A nanobody against the Schizosaccharomyces Aim19 homolog

The surface covered by the binder is mostly helical. It brings together two separate stretches of the target chain, each with a few loop residues, and mixes hydrophobic side chains with polar and charged ones. The target is the Schizosaccharomyces homolog of altered inheritance of mitochondria protein 19, and the binder is a nanobody of 121 residues.

Target sequence: MENKELRKSYFQRIYQSYIPAYAFGGALIASVPRAFKRPYGGPFVPGCLLCGGFNAIGGLAIASGDLTNGSGICTAWSIAYLMINATKSIKSFRLYPIALTTFATANAVGYGKTFMNEY

Starting binder sequence: QVQLVESGGGLVQAGGSLRLSCAASGFTFSIYAMHWYRQAPGKEREWVAAISFFFGGTHYADSVKGRFTISRDNAKNTVYLQMNSLKPEDTAVYYCNVKRYDSYGYAYHYWGQGTQVTVSS

Structure prediction before any mutation:
């Protein structure tokens, strides 16, 4: 195995995979009941469905061999999630919104690096 | 089992056109991106074009942009490469490819047998 490939971090390699996209998208879709009741610091229902759905689409694109478009989709929609939700989630002091924001940050960074390396 | 069968290659004069076909089986064609690669004698295999399964989805290498057009027909499980304004440097074996990424981030490639395209000056 090439030293360059051995030096590639687990973090960077996992962001060539569909798993973080599906996990984040699934978490957002699973957040819909909470968003209906009381989103308190967390995403509203449209945000759950749009950001969740497009992360799932990005994950499907990666699984189907289109890493460039898939990573780009996941990056854009993770950033969109952060723009809308990061401040209110942090200020909420609630584990659930903070965890979603942390996940979105990791995906934005990880898929963002993958997208930039794909050109 | 995944099978990709290329056809349509041949000998053509510079400036001419060819249309390559790749018949696919053994997987759900309509939800996979498809790729064309080529390998000239003594050179590394190079990517030529890609077509995604969803909107917005054709991409080309700079060396072929504007001359080659990739398309797909999901009803026939077939991807096409229309090659116009052919140049002698386009001479290569052209390969159809489908790939997937696993849960660990590794890519797996499936290749056809290839079809020879020869462009005479």
């Amino acid at each position: 195995m090439e030293n360059k490939e051995l030096r590639k971090s687990y973090f960077q390699r996992i962001y060539q995979s569909y798993i973080p996209a599906y996990a984040f998208g699934g978490a957002l879709i699973a957040s819909v009941p909470r968003a209906f009741k009381r989103p308190y610091g967390g995403p509203f229902v449209p945000g759950c469905l749009l950001c969740g759905g497009f992360n799932a689409i990005g994950g499907l694109a990666i699984a189907s061999g289109d890493l460039t478009n898939g990573s780009g989709i996941c990056t854009a929609w993770s950033i969109a999630y952060l723009m809308i939700n990061a401040t209110k989630s942090i200020k909420s002091f609630r584990l659930y919104p903070i965890a979603l924001t942390t996940f979105a940050t990791a995906n934005a960074v990880g898929y963002g690096k993958t997208f930039m390396n794909e050109y | 089992q995944v099978q990709l069968v290329e056809s349509g290659g041949g000998l053509v004069q510079a400036g001419g056109s060819l249309r390559l076909s790749c018949a696919a089986s053994g997987f759900t064609f309509s939800i996979y991106a498809m790729h064309w690669y080529r390998q000239a004698p003594g050179k590394e295999r190079e990517w030529v074009a890609a077509i995604s399964f969803f909107f917005g989805g054709t991409h080309y290498a700079d060396s072929v942009k504007g001359r080659f057009t990739i398309s797909r027909d999901n009803a026939k499980n077939t991807v096409y490469l229309q090659m116009n304004s052919l140049k002698p440097e386009d001479t290569a074996v052209y390969y159809c490819n489908v790939k997937r990424y696993d849960s660990y981030g590794y890519a797996y490639h499936y290749w056809g047998q290839g079809t020879q395209v020869t462009v005479s000056s």

Residues are numbered sequentially along each chain, without an antibody numbering scheme. All structures and outcomes here are computed predictions that no experiment has verified. Each candidate changes the binder and is compared with the working design, the best so far. Initially this is the starting nanobody, for which no reliable bound pose is predicted.

1. S52D/H59T: predicted binding deteriorates relative to the working design. Both changes lie in CDR2, where they add an acid and replace an imidazole ring with a short polar side chain. Neither version settles on the target, so no contact explains the decline.

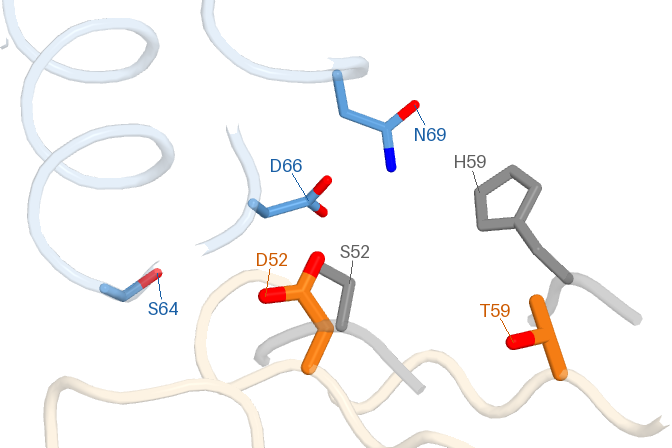
S52D/H59T near target S64, D66 and N69, with old side chains gray, new ones orange and target residues blue. Throughout, dashed lines are the polar contacts of just the one model drawn; some don't hold up in repeat predictions, and the text doesn't count them.

2. When the binder is modified by F53Y/Y104L, its predicted affinity falls. CDR2 gains a hydroxyl group and CDR3 loses an aromatic ring. The pose remains uncertain, leaving no structural basis for blaming either change.

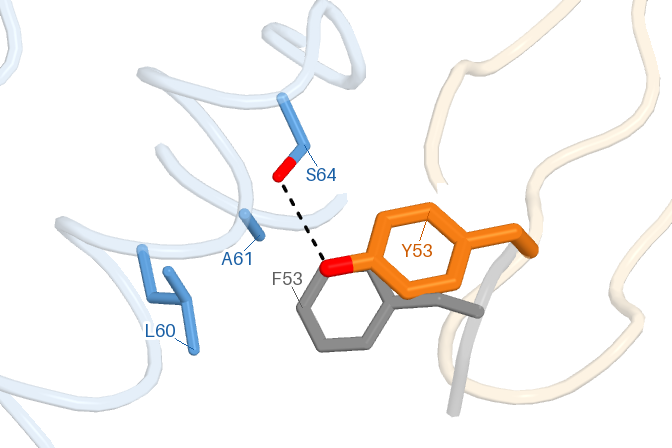
F53Y near target L60, A61 and S64.

3. If H59R is tested, it should come out far ahead of the working design. A defined pose now appears, in which this CDR2 arginine forms a salt bridge with target D66 and rests against target T68. Arginine is longer than histidine and reliably positive, which plausibly helps it engage this acidic spot. H59R is carried forward.

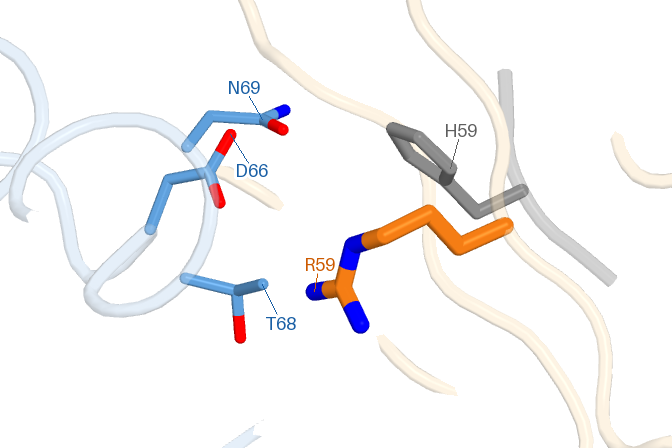
H59R with target D66, T68 and N69.

4. D102V/G105T: modelled binding deteriorates sharply. In the working design, CDR3 residue D102 grazes target S17 and Y18, while the backbone of G105 hydrogen-bonds to target Q16. With both changed, the pose is no longer reliable. Two β-branched side chains may restrict the shape the loop needs, but their effects cannot be separated.

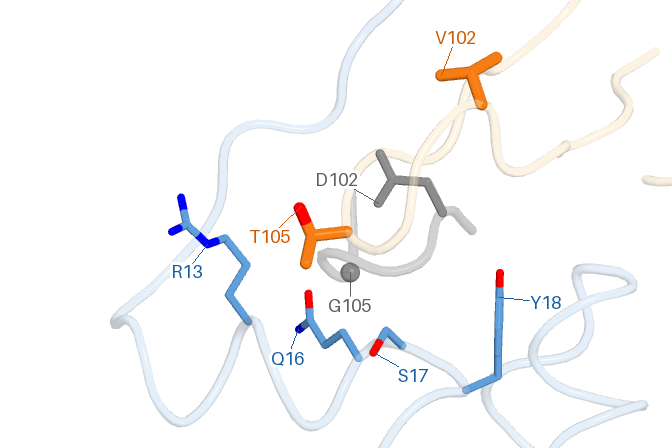
D102V/G105T near target R13, Q16, S17 and Y18.

5. With D102P/Y106N, predicted affinity falls steeply. Proline constrains the CDR3 backbone and removes an amide hydrogen, while asparagine replaces the ring that lay against target R13. Either could account for the loss of a defined pose.

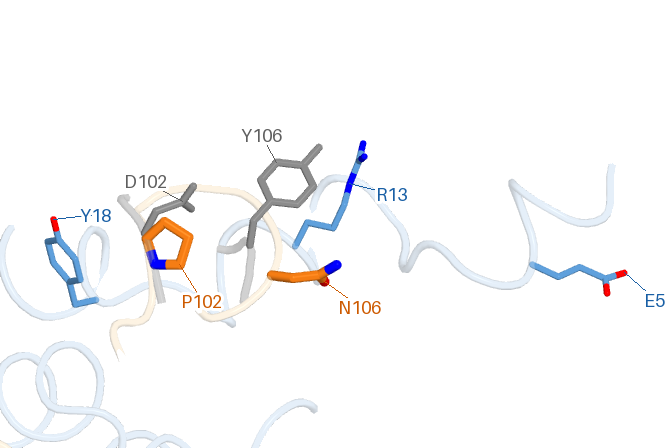
D102P/Y106N near target E5, R13 and Y18.

6. F53L/S103D should come out behind the working design. Binder F53 lay against target L60 and S64, and binder S103 touched target Y18 and I19 while its backbone bonded to S17. Neither replacement keeps a steady contact, and the pose shifts. Binder A33, S52 and Y101 find new contacts, but Y101 leaves target G65 and L67, and G105 loses its bond to Q16. A charge beside the hydrophobic I19 may be unwelcome, although the missing ring could matter as much.

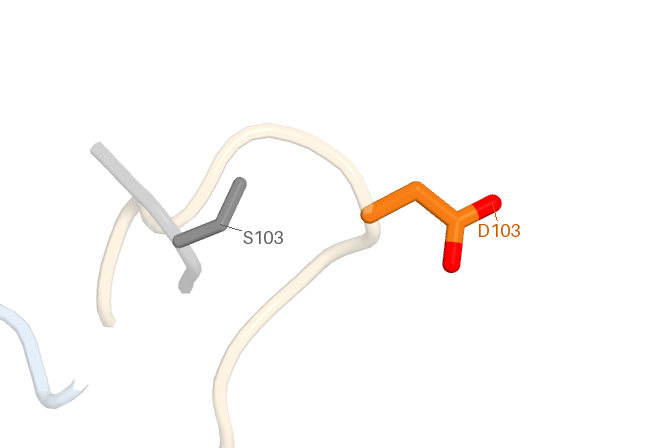
S103D, with the old binder laid onto the new pose and no target residue close enough to be drawn.

7. D102H/G105S: computed binding is much weaker. The light contact of D102 and the backbone bond from G105 to target Q16 give way to an uncertain pose. Even a small serine at 105 does not preserve the arrangement, though the accompanying histidine may be responsible.

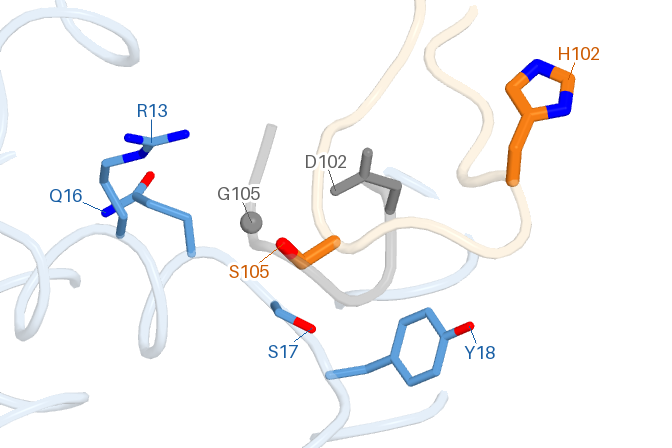
D102H/G105S near target R13, Q16, S17 and Y18.

8. The changes S103N/Y106W lower predicted affinity. N103 keeps the backbone bond to target S17 and the contact with I19, but loses Y18. The larger W106 reaches target E5 and L6 as well as R13, and binder I31 and F53 also gain contacts. A broader interface is thus not necessarily a better one, and a poorer fit at 103 is one possible reason.

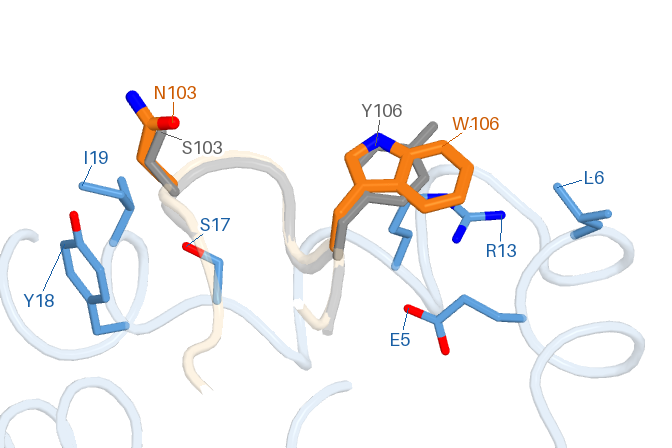
S103N/Y106W with target E5, L6, R13, S17, Y18 and I19.

9. If G57T/S103A is tested, it should finish ahead of the working design. In CDR2, T57 brushes target N69, where glycine had no steady contact. A103 retains the serine's backbone bond to target S17 and its packing against Y18 and I19, so the hydroxyl appears dispensable. A methyl group may suit these hydrophobic neighbours better, but neither change is isolated. Both are kept.

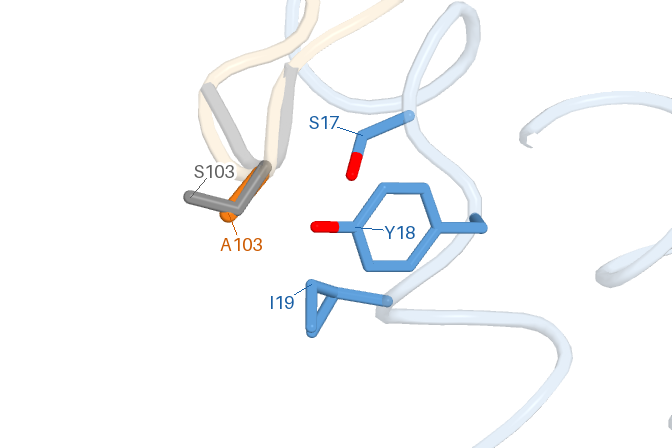
S103A with target S17, Y18 and I19.

10. A107S: predicted binding holds steady. The CDR3 alanine had no lasting contact, and the serine adds a hydrogen bond to target E5. Such a bond may do little more than replace one with water. The working design is unchanged.

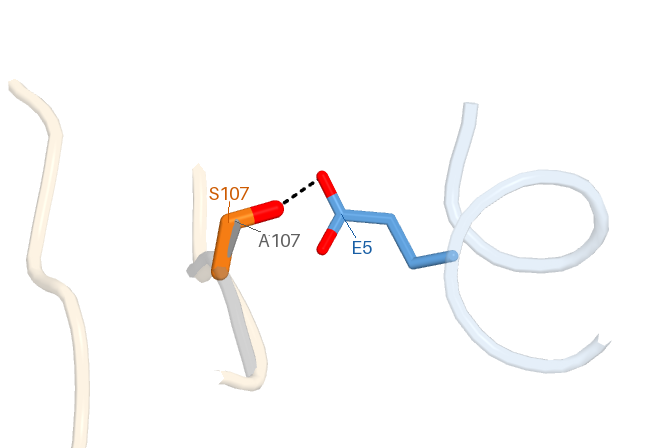
A107S with target E5.

11. When Y32R is introduced, modelled affinity falls. In CDR1, arginine still lies against target S64, as tyrosine did, and adds a hydrogen bond to the backbone of target A63. These contacts do not explain the decline.

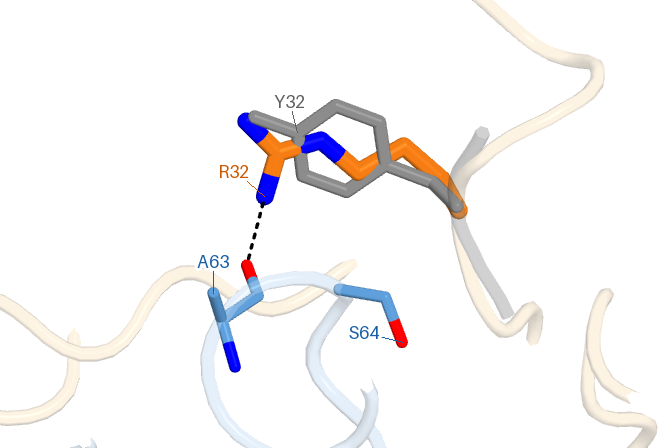
Y32R with target A63 and S64.

12. R59H/A107E should come out far behind the working design. Binder R59, which at this stage rests on target T68 without a steady salt bridge, gives way to a histidine with no lasting contact. E107 also finds no partner, and a new contact between binder F54 and target I73 does not compensate. The result agrees with candidate 3 in favoring arginine, although the added acid may contribute.

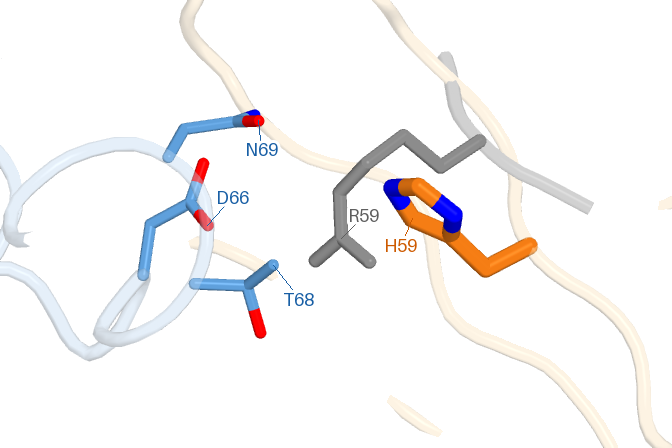
R59H near target D66, T68 and N69.

13. H35Y/A107S: predicted binding improves. In CDR1, tyrosine hydrogen-bonds to the backbone of target G65, as histidine did, while S107 just reaches target Q16. Binder T57 now bonds to target N69, and F54 takes over the contact with target L60 from F53. Since A107S alone was neutral, H35Y is the likelier cause, perhaps because its longer side chain lets the neighbouring CDR2 sit differently. Both changes enter the working design.

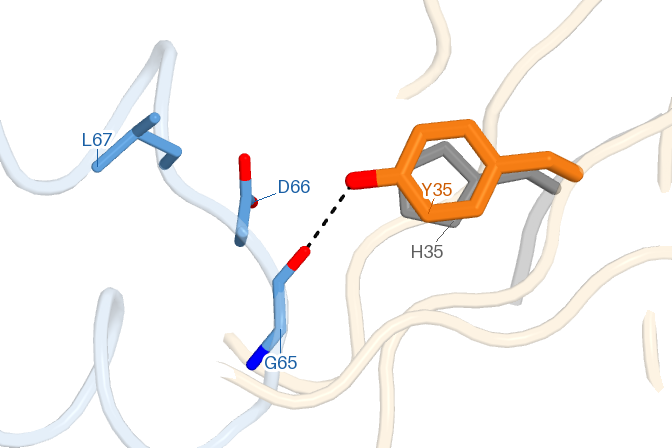
H35Y with target G65, D66 and L67.

14. Under F53Y/F54M, computed affinity drops sharply. Y53 keeps the contact with target S64 and adds D66, but M54 leaves the hydrophobic L60 and A61, bonding to target N69 through its backbone instead. Binder S52 also bonds to N69, and R59 reaches target E118. These mostly polar gains appear to be a poor exchange for the packing of the F54 ring.

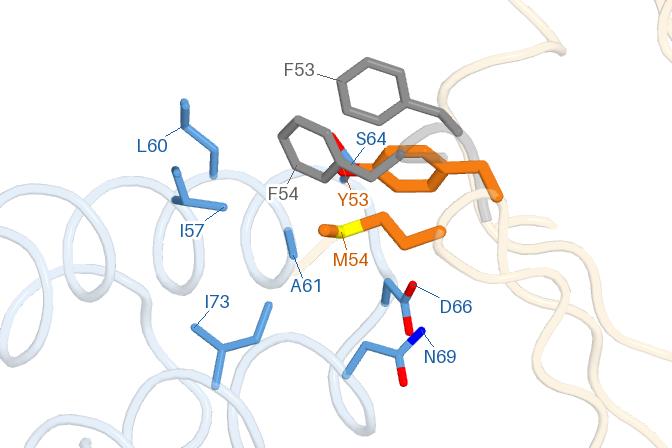
F53Y/F54M near target I57, L60, A61, S64, D66, N69 and I73.

15. D102V/Y104M should rank far below the working design. The backbones of binder D102 and Y104 bonded to target S17 and R13, respectively, and the candidate has no reliable pose. Every replacement of D102 has ended this way, suggesting that the aspartate supports the shape of CDR3, though it has never been changed alone.

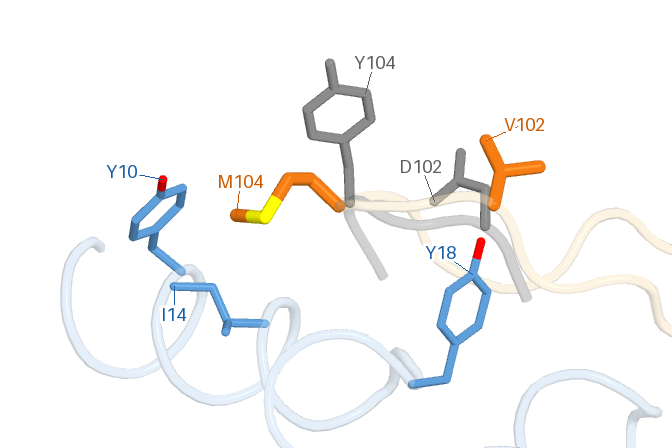
D102V/Y104M near target Y10, I14 and Y18.

16. Y32R, now on the updated working design: predicted binding is about the same. Arginine again keeps the contact with target S64 and bonds to the backbone of A63, while binder T57 loses its bond to target N69. The extra bond brings no net gain in either setting, and Y32 stays.

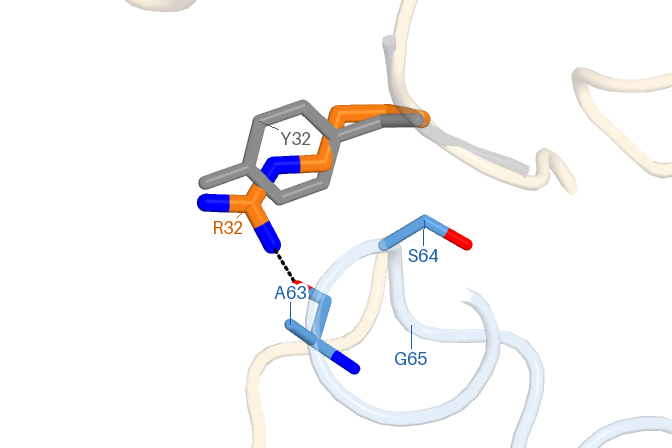
Y32R with target A63, S64 and G65.

17. With R59H/Y104D, predicted affinity falls. H59 only grazes target N69, whereas arginine rested on T68, and binder F54 loses target L60. D104 preserves the backbone bond to target R13, so that bond does not require tyrosine. The weakened CDR2 contacts may explain the decline, but a cost from removing the ring at 104 cannot be excluded.

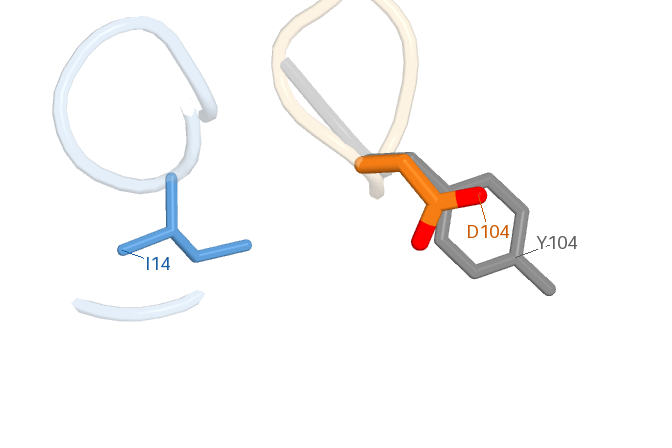
Y104D near target I14.

The best design overall is candidate 13, which carries H35Y/G57T/H59R/S103A/A107S. It is predicted to bind far better than the starting nanobody, although confidence in its modelled interface is only moderate.

Final binder sequence: QVQLVESGGGLVQAGGSLRLSCAASGFTFSIYAMYWYRQAPGKEREWVAAISFFFGTTRYADSVKGRFTISRDNAKNTVYLQMNSLKPEDTAVYYCNVKRYDAYGYSYHYWGQGTQVTVSS

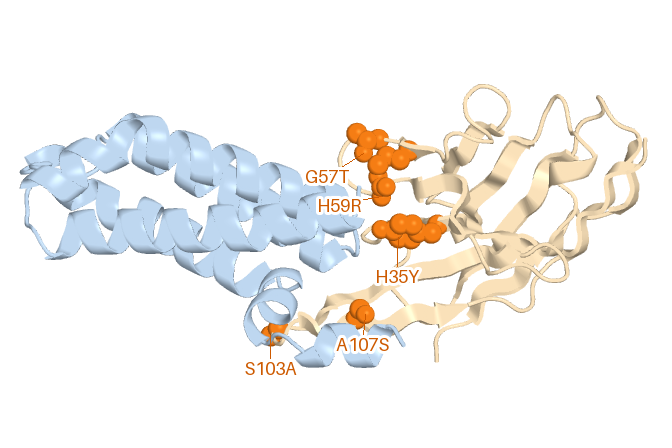
The whole final complex, with the target pale blue, the binder pale orange and side chains that differ from the start as orange spheres.

Along target R13 to I19, the predictions favor a CDR3 that binds largely through its backbone, with binder residues 102 to 105 hydrogen-bonding to R13, Q16 and S17. The best version keeps D102, Y104 and G105, places a small, uncharged side chain at 103 against target Y18 and I19, and lays the ring of Y106 on R13. Binder Y101 connects this loop to the other stretch, through target I62, G65 and L67.

Along target L60 to N69, the predictions favor arginine at binder position 59, near target D66 and T68, and this is the clearest single gain. They also favor phenylalanines at 53 and 54 over target S64, L60 and A61, together with tyrosine at 35 and threonine at 57 as hydrogen-bond partners for G65 and N69, though this evidence comes from paired changes. Binder Y32 and A33 complete the contact around target S64 and D66.

On the same evidence, it seems best to avoid replacing D102 or G105, putting a larger polar or acidic residue at 103, shortening R59, or trading the CDR2 rings for polar contacts. An extra hydrogen bond from position 32 or 107 brings no predicted gain on its own.